# A helical minibinder against a Giardia RabJ-like protein

The binding site on the RabJ-like protein from Giardia mixes aromatic and aliphatic side chains with lysines, arginines and acidic residues. A binder must cover the nonpolar surface while compensating any charged group that it takes out of water.

Target sequence: MPPPPISNKPLVVRLKVTTAGMSQVGKSCLIKYYCEGRFVKKYLPTIGVDYGVRALDLEGCTVRINFFDLSGLDEYQDIRKEFYSDTQGLLLIFDMSNRDSFTALEKYYGEFIKSSTGAGAGAGSVSIYVIGTKADLPAAVSVDEATTYASRLKGVFFKVSSCTGDGVAPALNTIFKQLFSKAKA

Starting binder, 63 residues: MSEEDKEIDKNFDELFKLVDEVLKSPSNKKDKYETIVDKLSSEDYSDDIKAFIKWLKKVIKKL

The predicted pose of the binder on its target:
Amino acid sequence: MPPPPISNKPLVVRLKVTTAGMSQVGKSCLIKYYCEGRFVKKYLPTIGVDYGVRALDLEGCTVRINFFDLSGLDEYQDIRKEFYSDTQGLLLIFDMSNRDSFTALEKYYGEFIKSSTGAGAGAGSVSIYVIGTKADLPAAVSVDEATTYASRLKGVFFKVSSCTGDGVAPALNTIFKQLFSKAKA
Amino acid sequence: MSEEDKEIDKNFDELFKLVDEVLKSPSNKKDKYETIVDKLSSEDYSDDIKAFIKWLKKVIKKL
């Protein structure tokens, strides 16, 4: 009796990805650009959450990325805290041309940490990514300082142009490949 | 967009409208939660929608 072929039953891996950051930094544009043509994106305005799903084929598996795009408005702070649980990837998003949006990341990271159970610092179960958008505009934040900040969170920095699309697919594909690899381990 | 993706998209449209309408209603927190959970639990949803519902239930329970 032959062994079952690996391709006979596709493996499905689901990853929860949560985005946070100040309003107007291009979070929606980034997600819309990446998910165009193959996603379900819905918004719940009462609780300030966008939801999307994108399927990718990685290493013979179907990887389904579940995006929770959280509003940065203060009125949704308590709701954001509830969505941070069970997150595999946290995307902290700021606008490279807007220093206030970079400075604000510490607020959203603080919310995430306070919402985490167990020994603070996430115990290594959550991968953190800092994403600088609008890289096509004159920068107010240097790559060096963004990289340094991401490193302090034990995360990784990516720079993208969400309005032109440059760098969006490469950055997100790299991120999701890393999340997938961690989920397999 | 495949026909499967269109059906999933339609199901999410209906789900989001229901949840949003219940969340906007004047009902108390417990009644909103029970209404949403009952409706979502009684339907045969795709795995993507089930994953979303699991997370949404946690959020609504805390509102």

The binder meets the target through helices 1 and 3. Each mutant is made from, and compared with, the baseline, meaning the best design so far. All structures are computed, and every verdict on binding is a prediction from the modeled interface, not a measurement.

## The aromatic faces of helices 1 and 3

The binder mutation Phe12→Leu leaves the prediction about level. On helix 1, leucine lies against target Val40, Lys42 and Tyr51 just as phenylalanine does, which suggests that the ring is dispensable here. The baseline keeps Phe12.

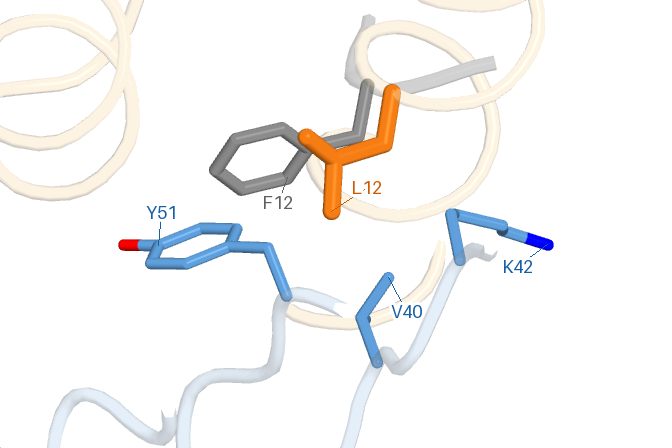
Phe12→Leu beside target Val40, Lys42 and Tyr51, with the old side chain in gray, the new one in orange and target residues in blue. Throughout, dashed lines are the polar contacts of just the one model drawn; the text follows the consensus of the predictions, so the two can differ.

Ala51→Phe, Trp55→Phe and Val59→Tyr, all on helix 3, together come out ahead in the prediction. Alanine only grazes target Asn66, whereas Phe51 rests on target Arg14, Lys16, Asn66 and Phe68. Phe55 keeps the tryptophan's contacts with target Lys16 and Phe68 and adds Phe83 and Asp86. Tyr59 stays on target Glu82 and exchanges Phe83 for Ile47 and Ile79. Broader coverage of nonpolar surface probably explains the gain, although no single mutation can be credited. All three enter the baseline.

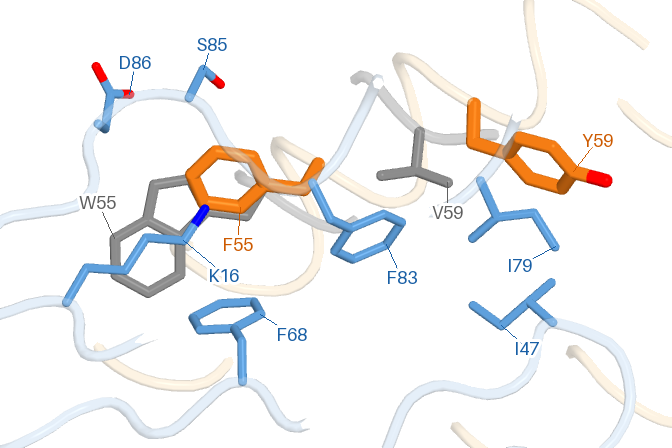
Trp55→Phe and Val59→Tyr among target Lys16, Ile47, Phe68, Ile79, Phe83 and Asp86.

Combining Asp48→Met, Phe55→Tyr and Tyr59→Phe gives a predicted loss. Binder Asp48 forms salt bridges with target Arg14 and Arg64 and a hydrogen bond with Asn66, all of which methionine gives up. Both altered rings keep their partners, with Tyr55 adding a hydrogen bond to target Asp86 and Phe59 reaching target Phe83. The missing carboxylate is therefore the likeliest cause.

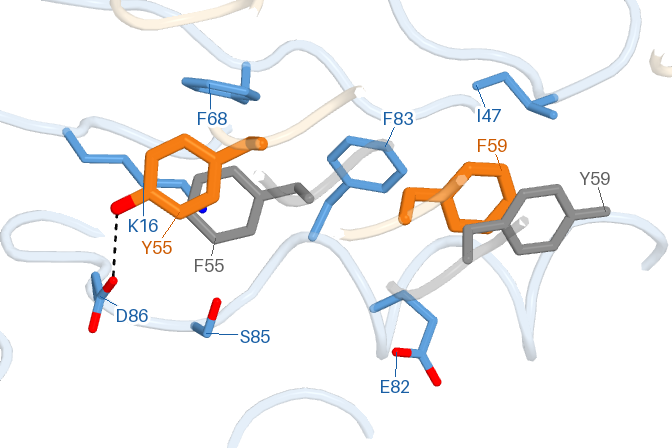
Phe55→Tyr and Tyr59→Phe with target Lys16, Ile47, Phe68, Glu82, Phe83 and Asp86.

On its own, Phe52→Gln comes out behind in the prediction. The binder's phenylalanine sits in an aromatic cluster formed by target Tyr51, Phe68 and Phe83. Glutamine no longer reaches Phe83, and its polar amide is presumably a poor match for the remaining rings.

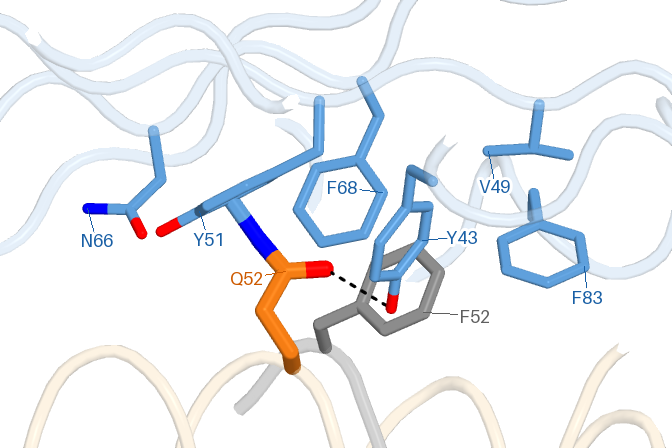
Phe52→Gln near target Val49, Tyr51, Phe68 and Phe83.

A large predicted loss follows from Phe12→Tyr, Asp48→Trp and Phe52→Asn. This mutant cannot be placed reliably on the target, so its contacts are unknown. It removes both the charge that pairs with target Arg14 and Arg64 and the ring that fills the aromatic cluster, either of which could contribute.

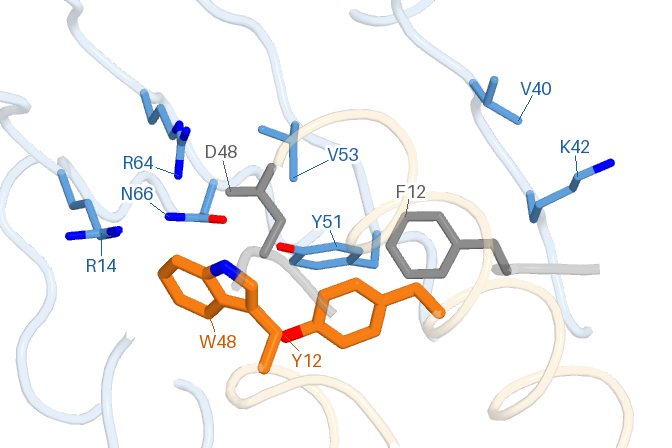
Phe12→Tyr and Asp48→Trp with target Arg14, Val40, Lys42, Tyr51, Val53 and Arg64.

## Helix 3 and the target's strands

The mutant carrying Asp47→Gln, Phe51→Tyr and Lys58→Leu falls behind in the prediction. Gln47 makes a backbone hydrogen bond with target Arg14, which the aspartate scarcely reaches, while the ring at binder position 51 leaves Arg14 and meets target Asp86. Leu58 trades a hydrogen bond to target Ser85 for packing against Ile79, Glu82 and Phe83. The whole binder also shifts, and its Asp9 and Phe12 lose hold of target Lys42. New contacts on one helix may thus come at the expense of the other.

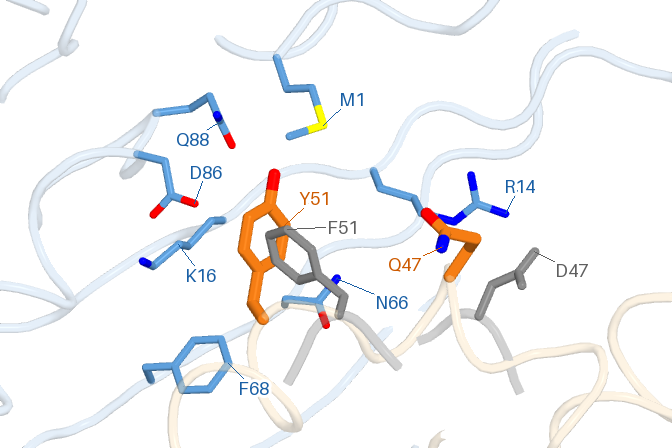
Phe51→Tyr and Asp47→Gln beside target Arg14, Lys16, Asn66, Phe68 and Asp86.

With Asp9→Gly, Asp48→Glu and Phe51→Ser, the binder comes out far behind in the prediction. No dependable bound arrangement emerges, so any explanation rests on the baseline. Glycine cannot pair with target Lys42 and tends to loosen helices, and serine is too small to cover the surface under binder Phe51. Glutamate preserves the charge at position 48, but its extra length may misplace it.

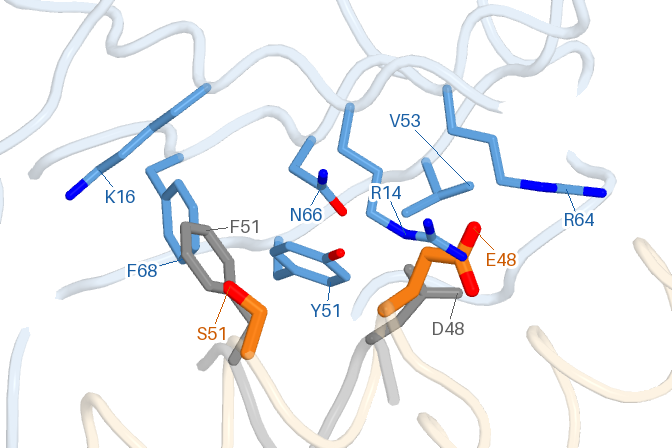
Asp48→Glu and Phe51→Ser with target Arg14, Lys16, Arg64, Asn66 and Phe68.

Lys57→Leu brings a predicted gain. Neither side chain makes lasting contact with the target. Elsewhere, binder Phe52 picks up target Leu44, and binder Lys58 loses its hydrogen bond to target Ser85. Leucine may stabilize helix 3 or adjust how it sits, but the contacts do not establish a cause. Leu57 joins the baseline.

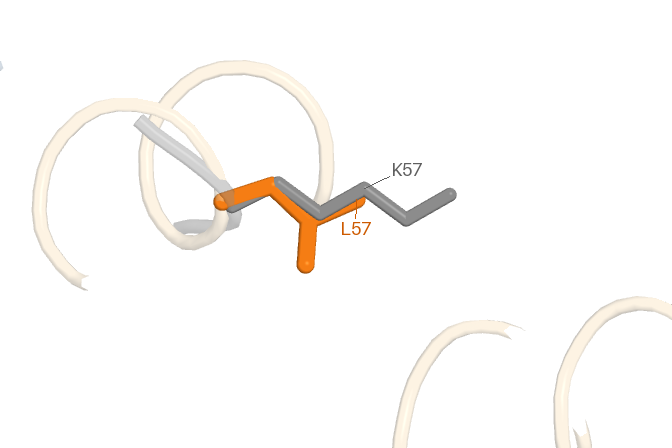
Lys57→Leu on the binder, with no target residue near enough to be drawn.

Leu23→Phe, Phe52→Trp and Phe55→Gln produce a large predicted loss. Phe23 keeps target Thr46 and adds Ile47, but Trp52 gives up target Leu44 and Phe83 while reaching Lys42. Gln55 hydrogen-bonds to target Lys16 and loses Phe83 and Asp86. Binder Val19 and Tyr59 also part from target Leu44 and Ile47, respectively. The pattern suggests that a bulkier ring and a polar neighbor together disrupt the nonpolar center.

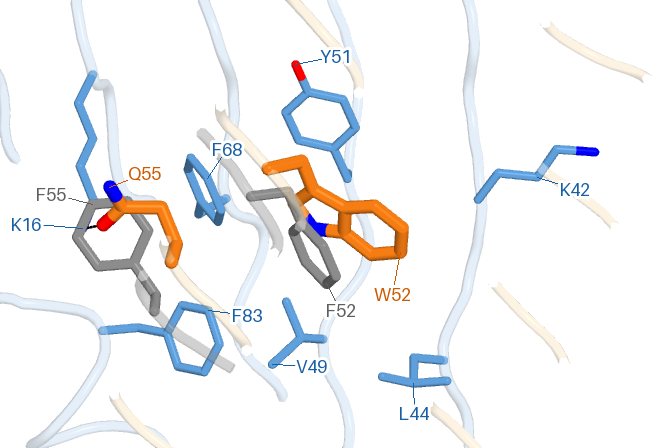
Phe55→Gln and Phe52→Trp among target Lys16, Lys42, Leu44, Tyr51, Phe68 and Phe83.

The prediction puts the combination of Asp47→Tyr, Asp48→Leu and Phe52→Ile far behind. Its position on the target is too uncertain to assign contacts. Leucine cannot replace the salt bridges to target Arg14 and Arg64, and branched isoleucine lacks the flat face that phenylalanine offers the target's rings. Hydrophobicity alone seems insufficient here.

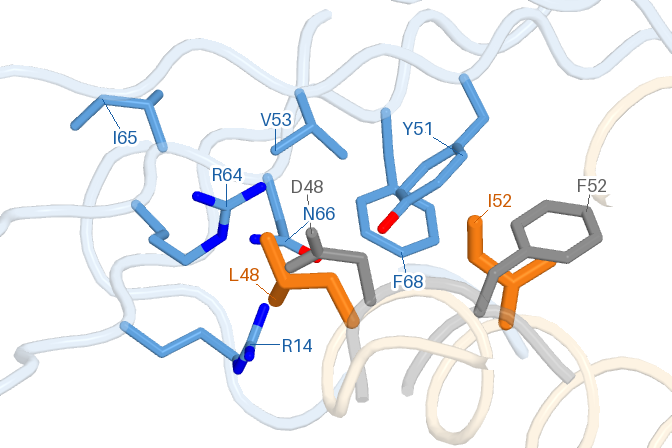
Asp48→Leu and Phe52→Ile, laid onto the baseline's pose, near target Arg14, Tyr51, Val53, Arg64 and Phe68.

## Polar contacts along helix 1 and the neighboring rings

Asp20→Asn makes no appreciable difference to the prediction. Asparagine preserves the hydrogen bond to target Thr46 and also touches Pro45, so this target loop appears not to need a charged partner. The baseline retains Asp20.

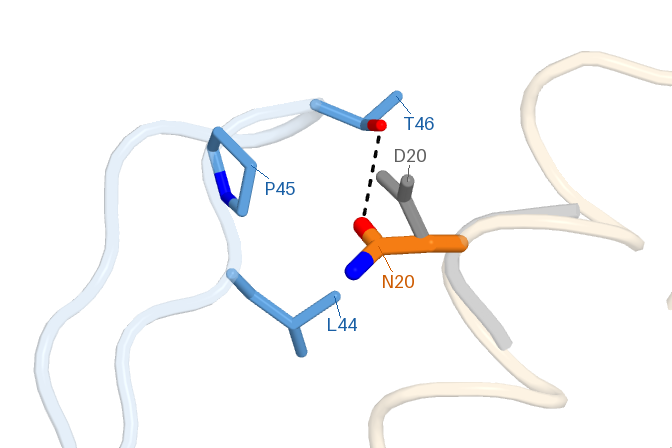
Asp20→Asn beside target Leu44, Pro45 and Thr46.

Together, Asp9→Ala, Phe52→Tyr and Phe55→His register a predicted loss. Ala9 touches target Val40 but forfeits the salt bridge to Lys42, while Tyr52 keeps all the phenylalanine's partners. His55 loses target Asp86 and gains hydrogen bonds to Lys16 and the Ser85 backbone. Those bonds may not repay the cost of burying more polar rings beside target Phe68 and Phe83, though the mutations' effects cannot be separated.

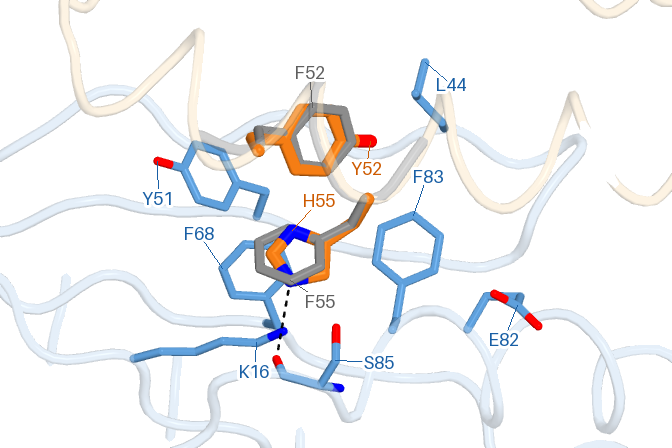
Phe55→His and Phe52→Tyr with target Lys16, Leu44, Tyr51, Phe68, Phe83 and Ser85.

Asp9→Gln, Asp13→Tyr and Leu56→Ile leave the binder far behind in the prediction. In the baseline, both aspartates pair with target Lys42. In the mutant the binder moves, placing Gln9 on target Tyr51, Gly52 and Val53, and Tyr13 on target Leu44, Pro45 and Ile47. Ile56 settles against target Phe83, which leucine only brushes, but binder Phe16 loses target Lys42 and Leu44. Polar pairing with Lys42 may help hold helix 1 in register.

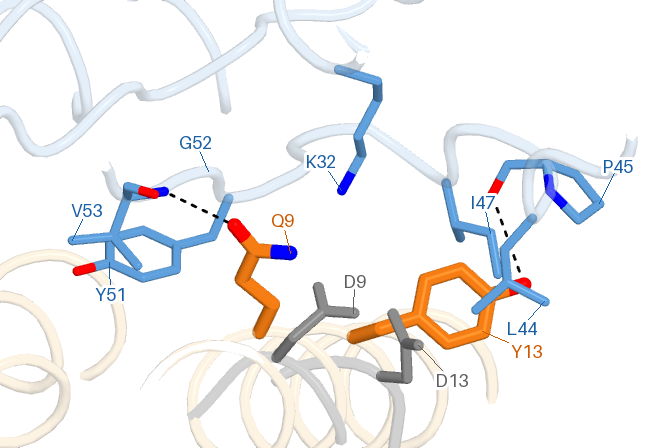
Asp9→Gln and Asp13→Tyr, with the old binder laid onto the new pose, near target Leu44, Pro45, Ile47, Tyr51 and Val53.

For Asp9→Glu, Phe12→Tyr and Asp20→Tyr, the prediction is essentially unchanged. Glu9 loses the salt bridge to target Lys42, and Tyr12 leaves that lysine while staying on target Val40 and Tyr51. Tyr20 swaps the hydrogen bond to target Thr46 for contact with Pro45. Binder Asp13 still pairs with the lysine, which may explain the tolerance. These mutations are not kept.

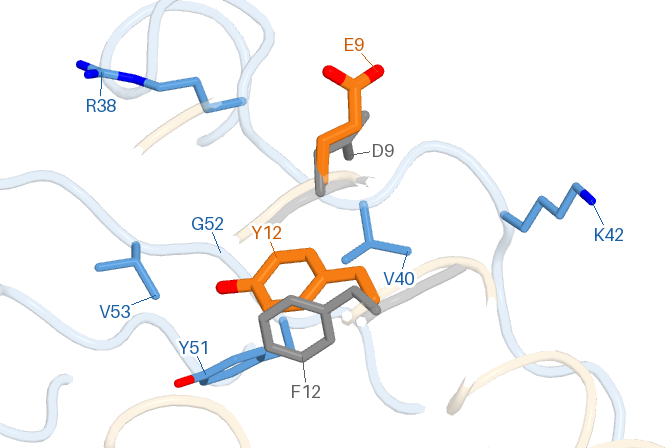
Phe12→Tyr and Asp9→Glu near target Arg38, Val40, Lys42, Tyr51 and Val53.

The set Phe12→Leu, Asp13→Ser and Glu43→Asn yields a predicted gain. Leu12 holds target Lys42 and Tyr51 but not Val40, Ser13 replaces a salt bridge to Lys42 with a hydrogen bond, and binder loop position 43 has no stable target contact before or after. New interactions link binder Glu4 to target Arg64, binder Asp5 to target Val40, and binder Asp48 to target Asn66. Leu12 alone is neutral in the starting design, so the gain may reflect the other mutations or a combined adjustment. All three are carried forward.

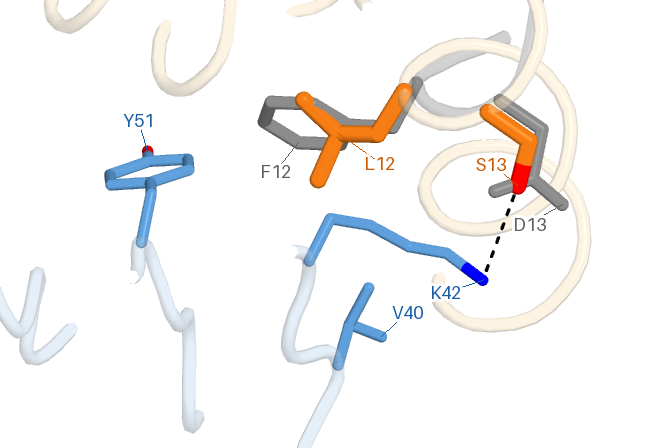
Phe12→Leu and Asp13→Ser beside target Val40, Lys42 and Tyr51.

## The target's Thr46 loop and the binder's C-terminal region

Asn11→Gln, Asp20→Asn and Lys58→Pro come out behind in the prediction. Binder position 11 makes no persistent target contact in either form, and Asn20 keeps the hydrogen bond to target Thr46. Pro58 loses the bond to target Ser85 and only skims Glu82. Since the Leu57 mutant advances without that bond, proline's tendency to break a helix is the more plausible cause.

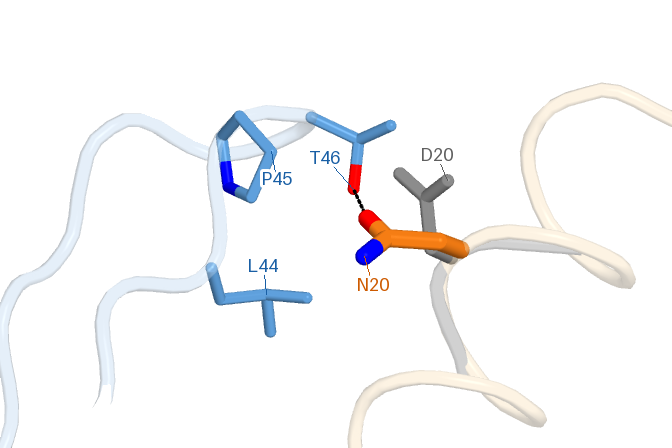
Asp20→Asn with target Leu44, Pro45 and Thr46.

The mutant with Asp20→Asn, Lys62→Asn and Leu63→Gln is predicted to be on a par with the baseline. Asn20 retains the hydrogen bond to target Thr46 and lies along Leu44 and Pro45. Asn62 turns the salt bridge with target Glu82 into a hydrogen bond, and neither residue at binder position 63 steadily engages the target. Neutral polar groups seem adequate at these edges, and the baseline stands.

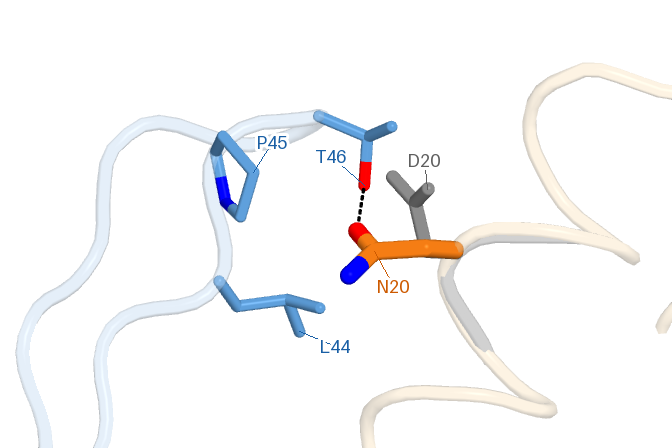
Asp20→Asn next to the target segment Leu44, Pro45 and Thr46.

## What the target wants from a binder

The best design carries Phe12→Leu, Asp13→Ser, Glu43→Asn, Ala51→Phe, Trp55→Phe, Lys57→Leu and Val59→Tyr. It comes out far ahead of the starting binder in the prediction, and its interface is modeled with confidence.

Final sequence: MSEEDKEIDKNLSELFKLVDEVLKSPSNKKDKYETIVDKLSSNDYSDDIKFFIKFLLKYIKKL

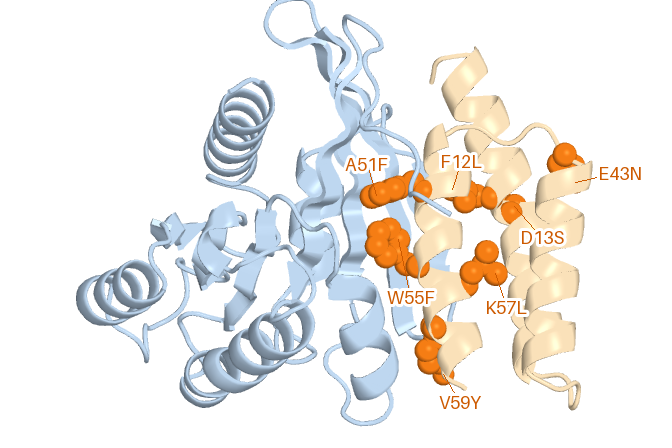
The final complex, with the target in pale blue, the binder in pale orange and side chains that differ from the start as orange spheres.

The predictions favor an aromatic face on helix 3, with phenylalanines at binder positions 51, 52 and 55 gathered around target Phe68, and binder Tyr59 reaching target Ile47 and Ile79. Of these, only Phe52 is tested alone. Beside them, they favor Asp48 opposite target Arg14 and Arg64: every mutant replacing it falls behind, although each also carries other mutations. Leucine is favored at position 57 despite lacking a steady target contact.

On helix 1, the favored arrangement has binder Leu12, Phe16 and Val19 covering the surface around target Lys42, Leu44 and Tyr51, while Asp9 and Ser13 give that lysine polar partners. Binder positions 20 and 62 tolerate neutral hydrogen-bonding side chains.

The predictions argue against stripping target Lys42 of both its polar partners, and against proline within helix 3. They also disfavor combinations that remove the binder's carboxylate at position 48 or put more polar side chains in place of its phenylalanines at 51, 52 and 55.